# Side-chain swaps in an antibody Fv against an AhpD family protein

The target was an alkylhydroperoxidase AhpD family core domain-containing protein from Clostridia.

Target sequence: MNKGETLLNQLAEGKVLLQKELPEAMTKFQELHDTILKDGKLSVRQKRLIGLGMALVLKCDYCIAIHLKAIKDMGIGFDEVLEVCSMAMLMHGGPGFAYSTLVARLWNEI

Starting heavy (HC) and light (LC) chains, each numbered sequentially: VH: EVQLVESGGGLVQPGGSLKLSCAASGFTFSDSFMNWVRQAPGKGLEWVARIQIKSNSYDTYYADSVKDRFTISRDDSKNTAYLQMNNLKTEDTAVYYCARVILDGPRLFDYWGQGTLVTVSS VL: QTVVTQEPSLTVSPGGTVTLTCGSSTGAITASNVVNWVQQKPGQAPRGLIGSSGNKVSGTPARFSGSLLGGKAALTLSGVQPEDEAEYYCLLLSSKKDVFGGGTKLTVL

Predicted complex (target, then binder):
């Protein structure tokens, strides 16, 4: 498995284990997620691109992978993803660049 | 008025080939994903193939049942999508629809053509 | 391989409320997923209705609403009309494959 598939599979497996051991907390977190990620003044499209930018700055590999999967499933193009990467470079410098290289790799793998 | 018109269906023997066309009008064709979806007689809908737009490098995707036999393509200058079908099998017999997917939010199938019948029979 | 599951048939009285559901063999359907609902009336081509984020196809009547319910996508019709008698397909979209459910035949009696 490539790195993108590995990150997504590890996240999915861990989520099953957390659901089993922390069912109430995991259910509430899923409800929060589903409440926020619907069209409002900002579309789900915009919210996913914002979330990707936050994931880059937080340096969360799992968060980057899951946001990129959602972005690809929505039909968002790589050109918009690269604009998010450019904002992370502006706001975060060297780490923003480094995690943008992870985004570019994962885009082809997911 | 958005219109999608399929053509190129017909009767073909197993192992044969056909090329379907989907002529589009009433919208900016180059801004939309194009899809082929088929429906065998008396059966439900089956997604066949998708072709994306320039910002997605025109990436193509296929159902496992047709992979390596079918090729989706588009010509944005002619507002037309195509489905090249090779090595046809009797289970490929269906009405073939083209469908538009809009991208102003998450992908949304909105308009469909009336379909073209492909019959694969000895 | 992903299987998308829908009720085979449902019946509702005119003016009534009915909810169609859509489940995935790969896990719960959440706001991370992209789901579409497609209507096909007898003898007609399909038409799109609504997506999972609340995005509607132009011309979809207000009585149709989409939601997430207990790990499934749901299509609710409130105030059902006789012309709503149709087959309704759920479509789960992903980056590499799009998968239709088996369809729900809605009868309005």
């Amino acid at each position: 498995m490539n790195k993108g598939e590995t990150l997504l599979n590890q996240l999915a497996e861990g989520k099953v284990l957390l659901q089993k051991e922390l069912p109430e907390a995991m259910t509430k977190f899923q409800e929060l997620h589903d409440t926020i990620l619907k069209d409002g003044k900002l579309s789900v499209r915009q919210k996913r691109l914002i979330g990707l930018g936050m994931a880059l700055v937080l340096k969360c590999d799992y968060c980057i992978a899951i946001h990129l999967k959602a972005i690809k499933d929505m039909g968002i193009g790589f050109d918009e993803v690269l604009e998010v990467c450019s904002m992370a470079m502006l706001m975060h410098g060297g780490p923003g660049f480094a995690y943008s290289t992870l985004v570019a790799r994962l885009w082809n793998e997911i | 008025e958005v219109q999608l018109v399929e053509s190129g269906g017909g009767l073909v023997q197993p192992g044969g080939s056909l090329k379907l066309s989907c002529a589009a009008s009433g919208f900016t064709f180059s801004d939309s994903f194009m899809n082929w979806v088929r429906q065998a007689p008396g059966k439900g809908l089956e997604w066949v193939a998708r072709i994306q737009i320039k910002s997605n490098s025109y990436d193509t995707y296929y159902a496992d049942s047709v992979k390596d036999r079918f090729t989706i393509s588009r010509d944005d200058s002619k507002n037309t999508a195509y489905l090249q079908m090779n090595n046809l099998k009797t289970e490929d017999t269906a009405v073939y629809y083209c469908a538009r997917v809009i991208l102003d939010g998450p992908r949304l199938f909105d308009y469909w053509g009336q379909g073209t019948l492909v019959t694969v029979s000895s | 391989q992903t299987v998308v599951t829908q009720e085979p048939s449902l019946t509702v009285s005119p003016g009534g409320t009915v909810t169609l559901t859509c489940g995935s063999s790969t896990g719960a359907i959440t706001a991370s997923n992209v789901v579409n609902w497609v209507q096909q009336k007898p003898g007609q081509a399909p038409r799109g209705l609504i997506g999972s984020s609340g995005n509607k196809v132009s011309g979809t009547p207000a009585r149709f609403s989409g939601s997430l319910l207990g790990g499934k996508a749901a299509l609710t019709l409130s105030g059902v009309q006789p012309e709503d008698e149709a087959e309704y397909y759920c479509l789960l979209l992903s980056s590499k494959k799009d998968v239709f459910g088996g369809g729900t035949k809605l009868t309005v009696l």

All structures and binding effects here were predicted by computation, and none was measured.

## Step 1: LC S32D

LC S32, in CDR-L1, hydrogen-bonded to target H33 and R48. Swapping it for aspartate moved predicted binding upward, and the variant became the current lead. The aspartate kept the bond to target H33 and formed a salt bridge with R48. A negative charge probably suited that arginine better than a neutral hydroxyl had.

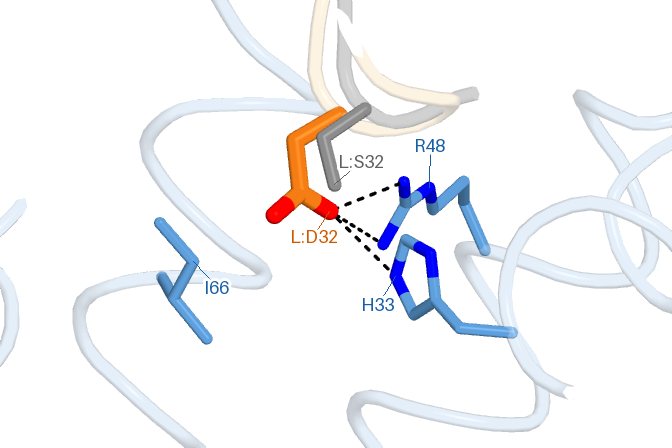
LC S32D, with the old side chain in gray, the new one in orange, and target H33, R48 and I66 in blue. Throughout, dashed lines are the polar contacts of just the one model drawn; the text follows the consensus of the predictions, so the two can differ.

## Step 2: LC A31Q

LC A31, in CDR-L1, rested against target D34 and L37, while its backbone hydrogen-bonded to D34 and R48. Glutamine here was predicted to compromise binding and was dropped. The same contacts persisted, and LC K96 even gained a salt bridge with target E5, so the contacts did not explain the decline.

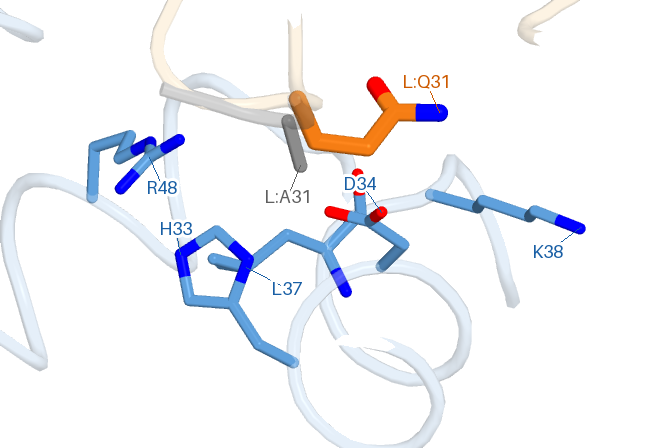
LC A31Q beside target D34, L37 and R48.

## Step 3: LC T30N

LC T30, also in CDR-L1, lay against target Q30. With asparagine there, modelled association was on par with the current lead, so threonine stayed. Asparagine kept the contact, and HC N56 gained a hydrogen bond to the target G75 backbone. Either small, neutral polar side chain seemed adequate.

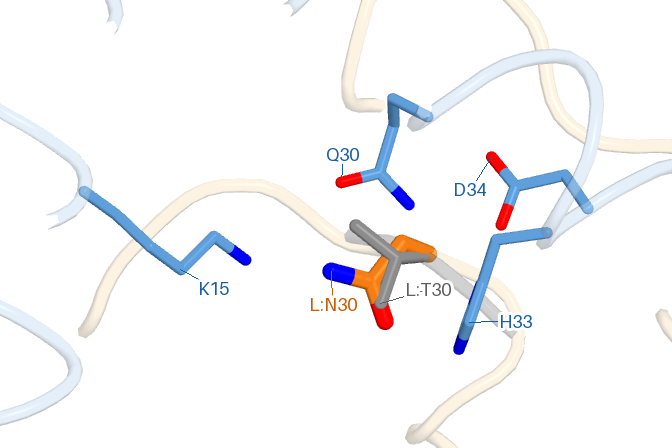
LC T30N near target K15, Q30, H33 and D34.

## Step 4: HC F33L and LC D32T

HC F33, in CDR-H1, covered target G75, while LC D32 engaged target H33 and R48. The prediction for this pair was greatly weakened binding, and neither swap was kept. The variant could not be placed reliably on the target, so its contacts were unknown and neither swap could be blamed alone.

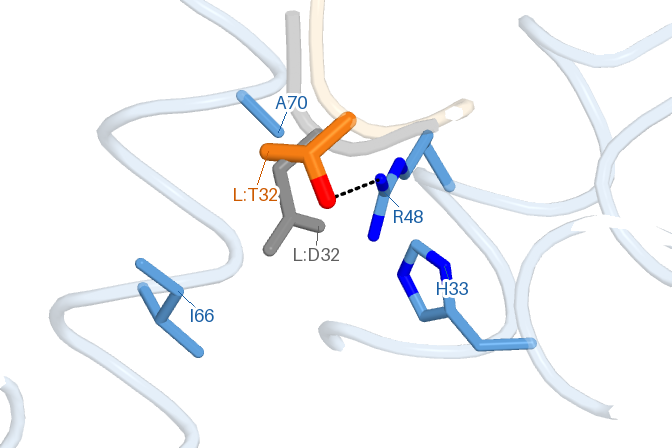
LC D32T with target H33, R48, I66 and A70.

## Step 5: HC S55H and LC D32T

HC S55, in CDR-H2, only grazed target G77, F78 and D79, whereas LC D32 bonded to target H33 and R48. Swapping both sent predicted binding sharply downward, and the current lead stood.

Again no dependable binding geometry emerged. LC D32T was the common suspect, though never tested alone. Threonine lacks the charge, and its branched shape may also have fitted poorly where serine had been tolerated.

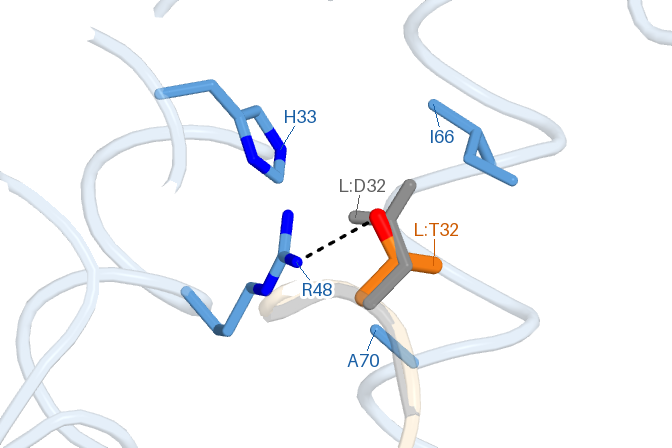
LC D32T, from the variant also carrying HC S55H, with target H33 and R48.

## Step 6: HC L103W and LC V34F

HC L103, in CDR-H3, brushed target R45, M74 and G75, and LC V34, in CDR-L1, sat against target D73 and M74. With both made aromatic, binding was expected to suffer, so the pair was set aside.

The phenylalanine additionally reached target A70, while the tryptophan merely skimmed target R45. HC R107 lost its backbone bond with target M74 and its contact with G75, suggesting that the added bulk displaced CDR-H3.

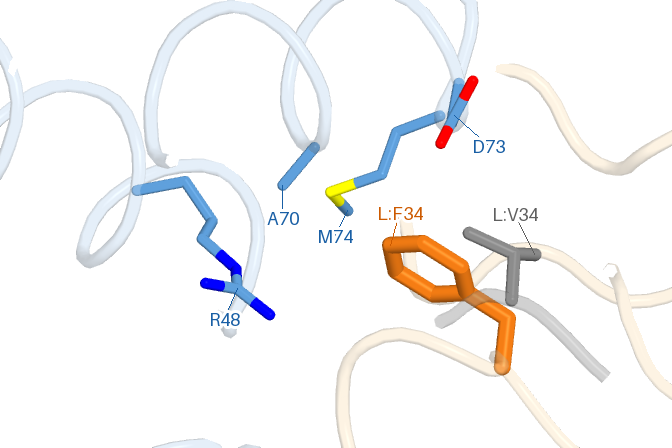
LC V34F among target R48, A70, D73 and M74.

## Step 7: HC P106L and LC S53W

HC P106, in CDR-H3, contacted target V44 and M74, and LC S53, in CDR-L2, also met target V44. With leucine and tryptophan in place, predicted association was favored over the current lead, and both were carried forward.

The leucine added contacts with target R45 and I76, and the tryptophan spanned target V44 and M74. LC K96 gained a salt bridge with target E5, although HC R107 lost its backbone bond with target M74. Fuller burial of this hydrophobic patch was a plausible reason for the pair's gain.

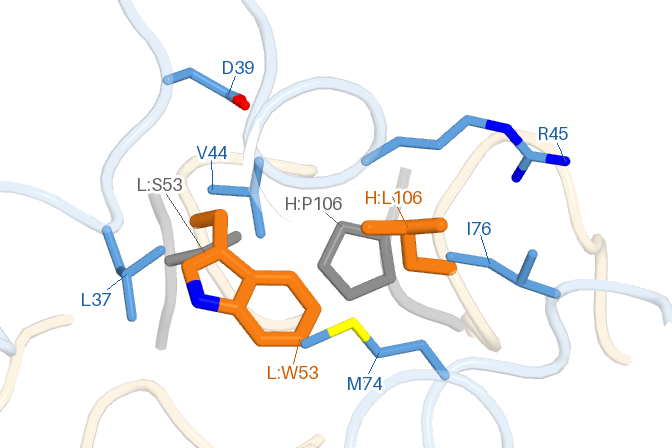
HC P106L and LC S53W around target V44, R45, M74 and I76.

## Step 8: LC W53S

This swap returned LC W53, which lay across target V44 and M74, to serine. The computed call was weaker binding, so tryptophan remained.

Serine hydrogen-bonded to target D39 but left the hydrophobic patch. HC N56 gained a bond to the target G75 backbone, yet HC L106 and R107 both lost packing contacts. This single reversal indicated that the tryptophan itself contributed, perhaps partly by supporting CDR-H3.

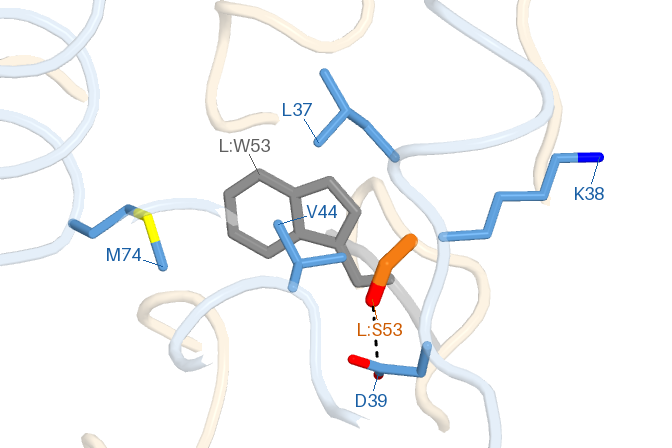
LC W53S near target D39, V44 and M74.

## Step 9: HC G105D and HC L106G

In CDR-H3, HC G105 had no consistent partner, while HC L106 nestled against target V44, R45, M74 and I76. The double swap moved predicted binding upward, making this variant the current lead.

HC D105 hydrogen-bonded to the target R45 backbone, despite lying near the like-charged target D39, and HC G106 kept only faint contact. LC W53 gained contact with target K38 and a backbone-to-backbone bond with D39. HC N56 bonded to target G75, while the LC K96 salt bridge disappeared. A smaller, more flexible residue may have let the aspartate settle into place, but neither swap was isolated.

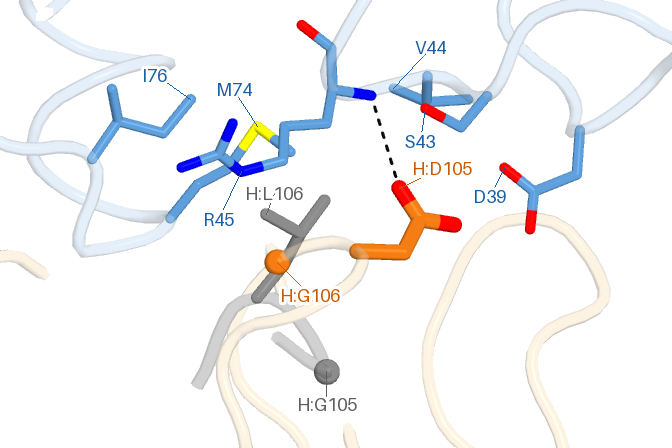
HC G105D and L106G beside target D39, V44, R45 and M74.

## Step 10: HC G106Y and LC V34Y

HC G106 lightly touched target R45 and M74, and LC V34 leaned on target D73 and M74. Tyrosines at both sites were predicted to compromise binding severely and were rejected.

Both rings met target M74, and LC Y34 also contacted target A70 and D73. However, HC D105 and LC W53 lost their bonds to the target backbone. Two large rings probably crowded the same patch.

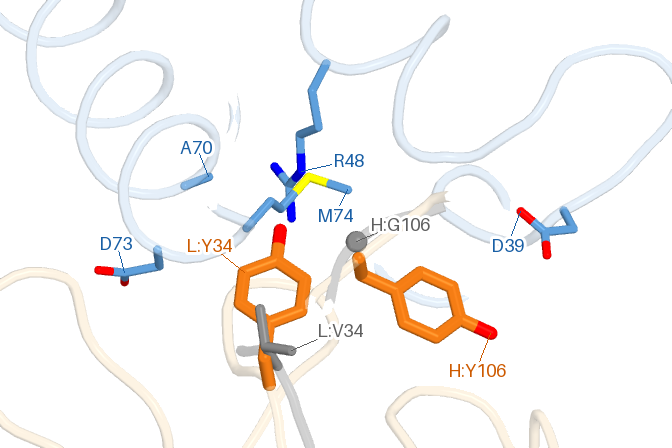
HC G106Y and LC V34Y around target A70, D73 and M74.

## Step 11: LC G54N

LC G54, in CDR-L2, made only glancing contact with target D39. With asparagine, modelled association was disfavored relative to the current lead, so glycine stayed. Asparagine found no stable partner, and HC D105 and LC W53 lost their bonds to the target backbone. Glycine may have permitted a loop shape that those bonds needed.

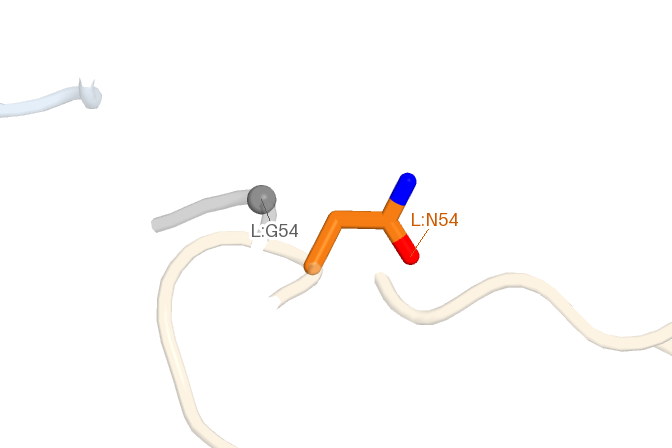
LC G54N, with no target residue close enough to be drawn.

## Step 12: LC L93Y

LC L93, in CDR-L3, scarcely reached target D73. The prediction for tyrosine was weakened binding, and it was not kept. The ring settled against target D73, but HC N56 and D105 lost their bonds to the target backbone, and HC R107 left target G75. One closer contact apparently came at the heavy chain's expense.

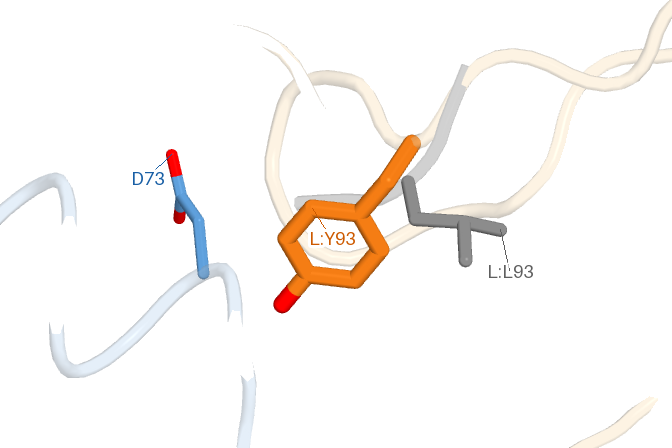
LC L93Y next to target D73.

## Step 13: LC W53R and LC S95Y

LC W53 covered target K38, V44 and M74 and shared a backbone bond with D39. LC S95, in CDR-L3, touched target K72 and bonded through its backbone to D73. Swapping both moved predicted binding downward, leaving the current lead in place.

Tyrosine preserved the serine's contacts. Arginine formed a salt bridge with target D39 and still met V44, but lost the tryptophan's other contacts, and HC D105 lost its bond to target R45. Charge pairing seemingly could not replace a broad ring, although the tyrosine may have shared responsibility.

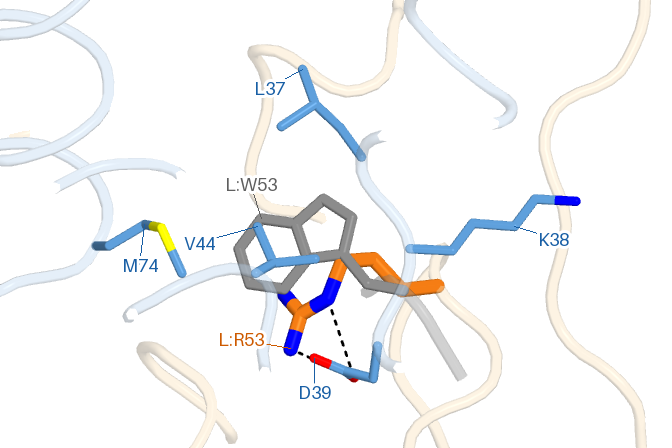
LC W53R near target K38, D39, V44 and M74.

## Step 14: LC A31F

LC A31 fitted against target D34 and L37, with its backbone bonded to D34 and R48. Phenylalanine there was expected to impair binding greatly and was discarded.

The new residue retained only packing against target D34, and HC D105 and LC W53 also lost their hydrogen bonds. With the backbone so close to the target, a rigid ring probably forced the surfaces apart in a way that flexible glutamine had not.

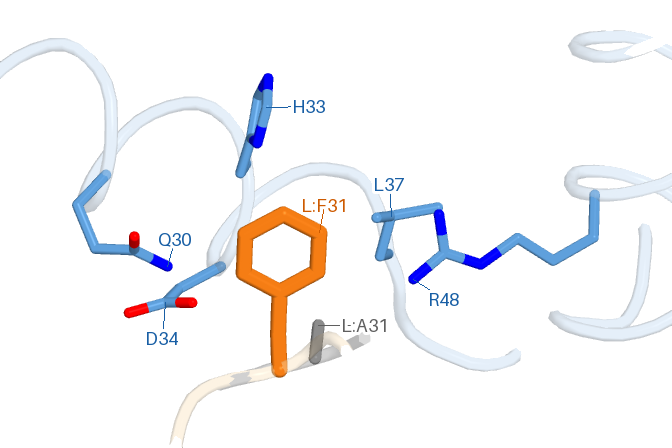
LC A31F beside target D34, L37 and R48.

## Step 15: HC D104E and LC L93W

HC D104, in CDR-H3, had marginal contact with target R45, as LC L93 did with target D73. With both enlarged, computed association was disfavored relative to the current lead, and neither swap was retained.

Glutamate remained peripheral, while tryptophan pressed against target D73 and hydrogen-bonded to it. Meanwhile HC D105, HC R107 and LC W53 lost their interactions with target R45, G75 and K38, respectively. The resemblance to LC L93Y suggested, without proving, that the ring disturbed the fit.

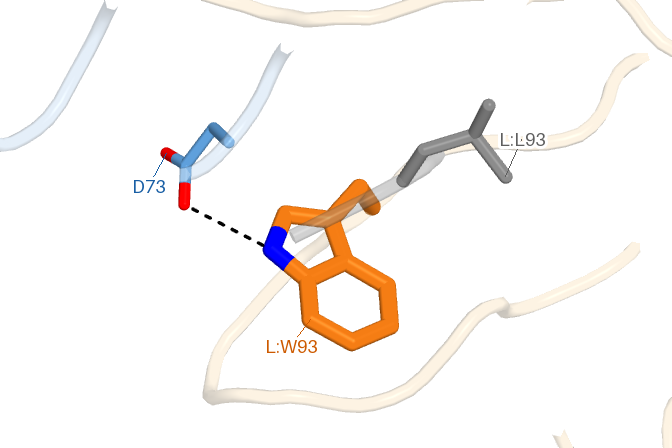
LC L93W next to target D73.

## Step 16: LC K96V

LC K96, in CDR-L3, only brushed target I110 in the current lead. The computed call for valine was essentially unchanged binding, and lysine stayed. Valine made no lasting contact, consistent with an edge position that contributed little.

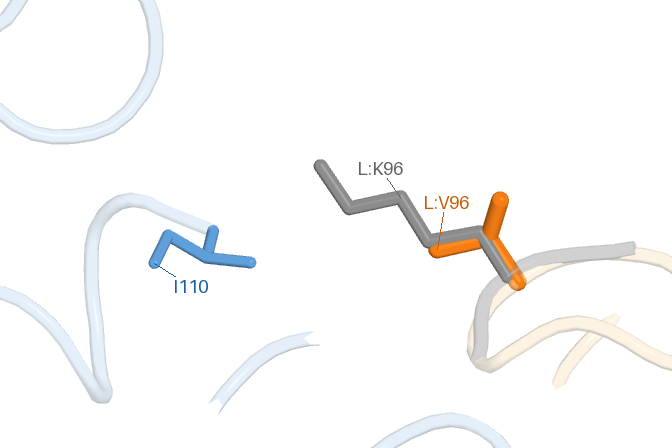
LC K96V near target I110.

## Step 17: LC T30E

LC T30 still rested on target Q30. Swapping it for glutamate sent predicted binding steeply downward, so threonine was retained.

Glutamate formed a salt bridge with target K15 instead. LC A31 lost its bond to target R48, and LC W53 lost its hold on target K38 and D39. Unlike the shorter, neutral asparagine, glutamate may have drawn the binder out of position toward a new partner.

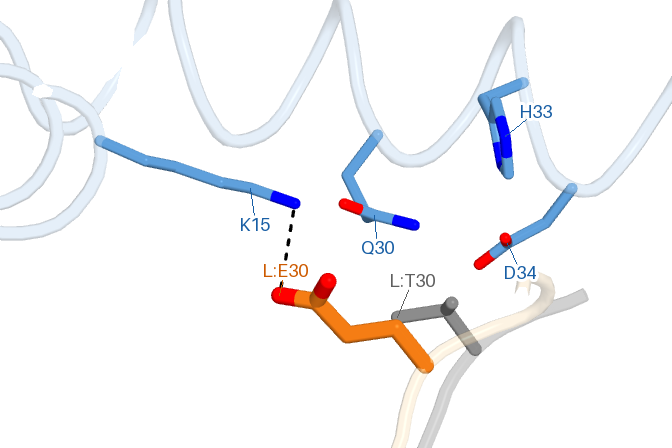
LC T30E near target K15, Q30, H33 and D34.

## The best design

The lead from step 9 ranked best overall, with predicted binding far better than the start's. Relative to the start, it carried LC S32D, LC S53W, HC G105D and HC P106G. Confidence in its modelled interface was moderate.

Final sequence: VH: EVQLVESGGGLVQPGGSLKLSCAASGFTFSDSFMNWVRQAPGKGLEWVARIQIKSNSYDTYYADSVKDRFTISRDDSKNTAYLQMNNLKTEDTAVYYCARVILDDGRLFDYWGQGTLVTVSS VL: QTVVTQEPSLTVSPGGTVTLTCGSSTGAITADNVVNWVQQKPGQAPRGLIGSWGNKVSGTPARFSGSLLGGKAALTLSGVQPEDEAEYYCLLLSSKKDVFGGGTKLTVL

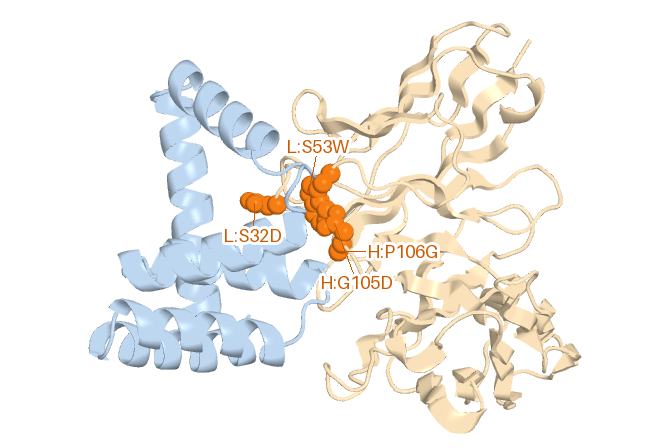
The final complex, with the target in pale blue, the binder in pale orange, and side chains that differ from the start as orange spheres.

## What this target wants from a binder

The predictions favored a short acidic side chain at LC 32, facing target H33 and R48, and a broad aromatic at LC 53, covering target K38, V44 and M74. In CDR-H3, they favored HC D105 together with HC G106, a pairing that reached the target R45 backbone.

Compact residues suited the surrounding positions: a small neutral one at LC 30, alanine at LC 31 and glycine at LC 54. HC F33, N56 and R107, with LC V34 and S95, held the target's K72 to G75 stretch, though none was varied alone.

The predictions argued against bulk at LC 31, glutamate at LC 30 and aromatics at LC 93. On the weaker evidence of paired swaps, they also disfavored threonine at LC 32 and aromatics at LC 34. A new salt bridge or a larger contact was often a poor trade when existing hydrogen bonds to the target backbone were lost with it.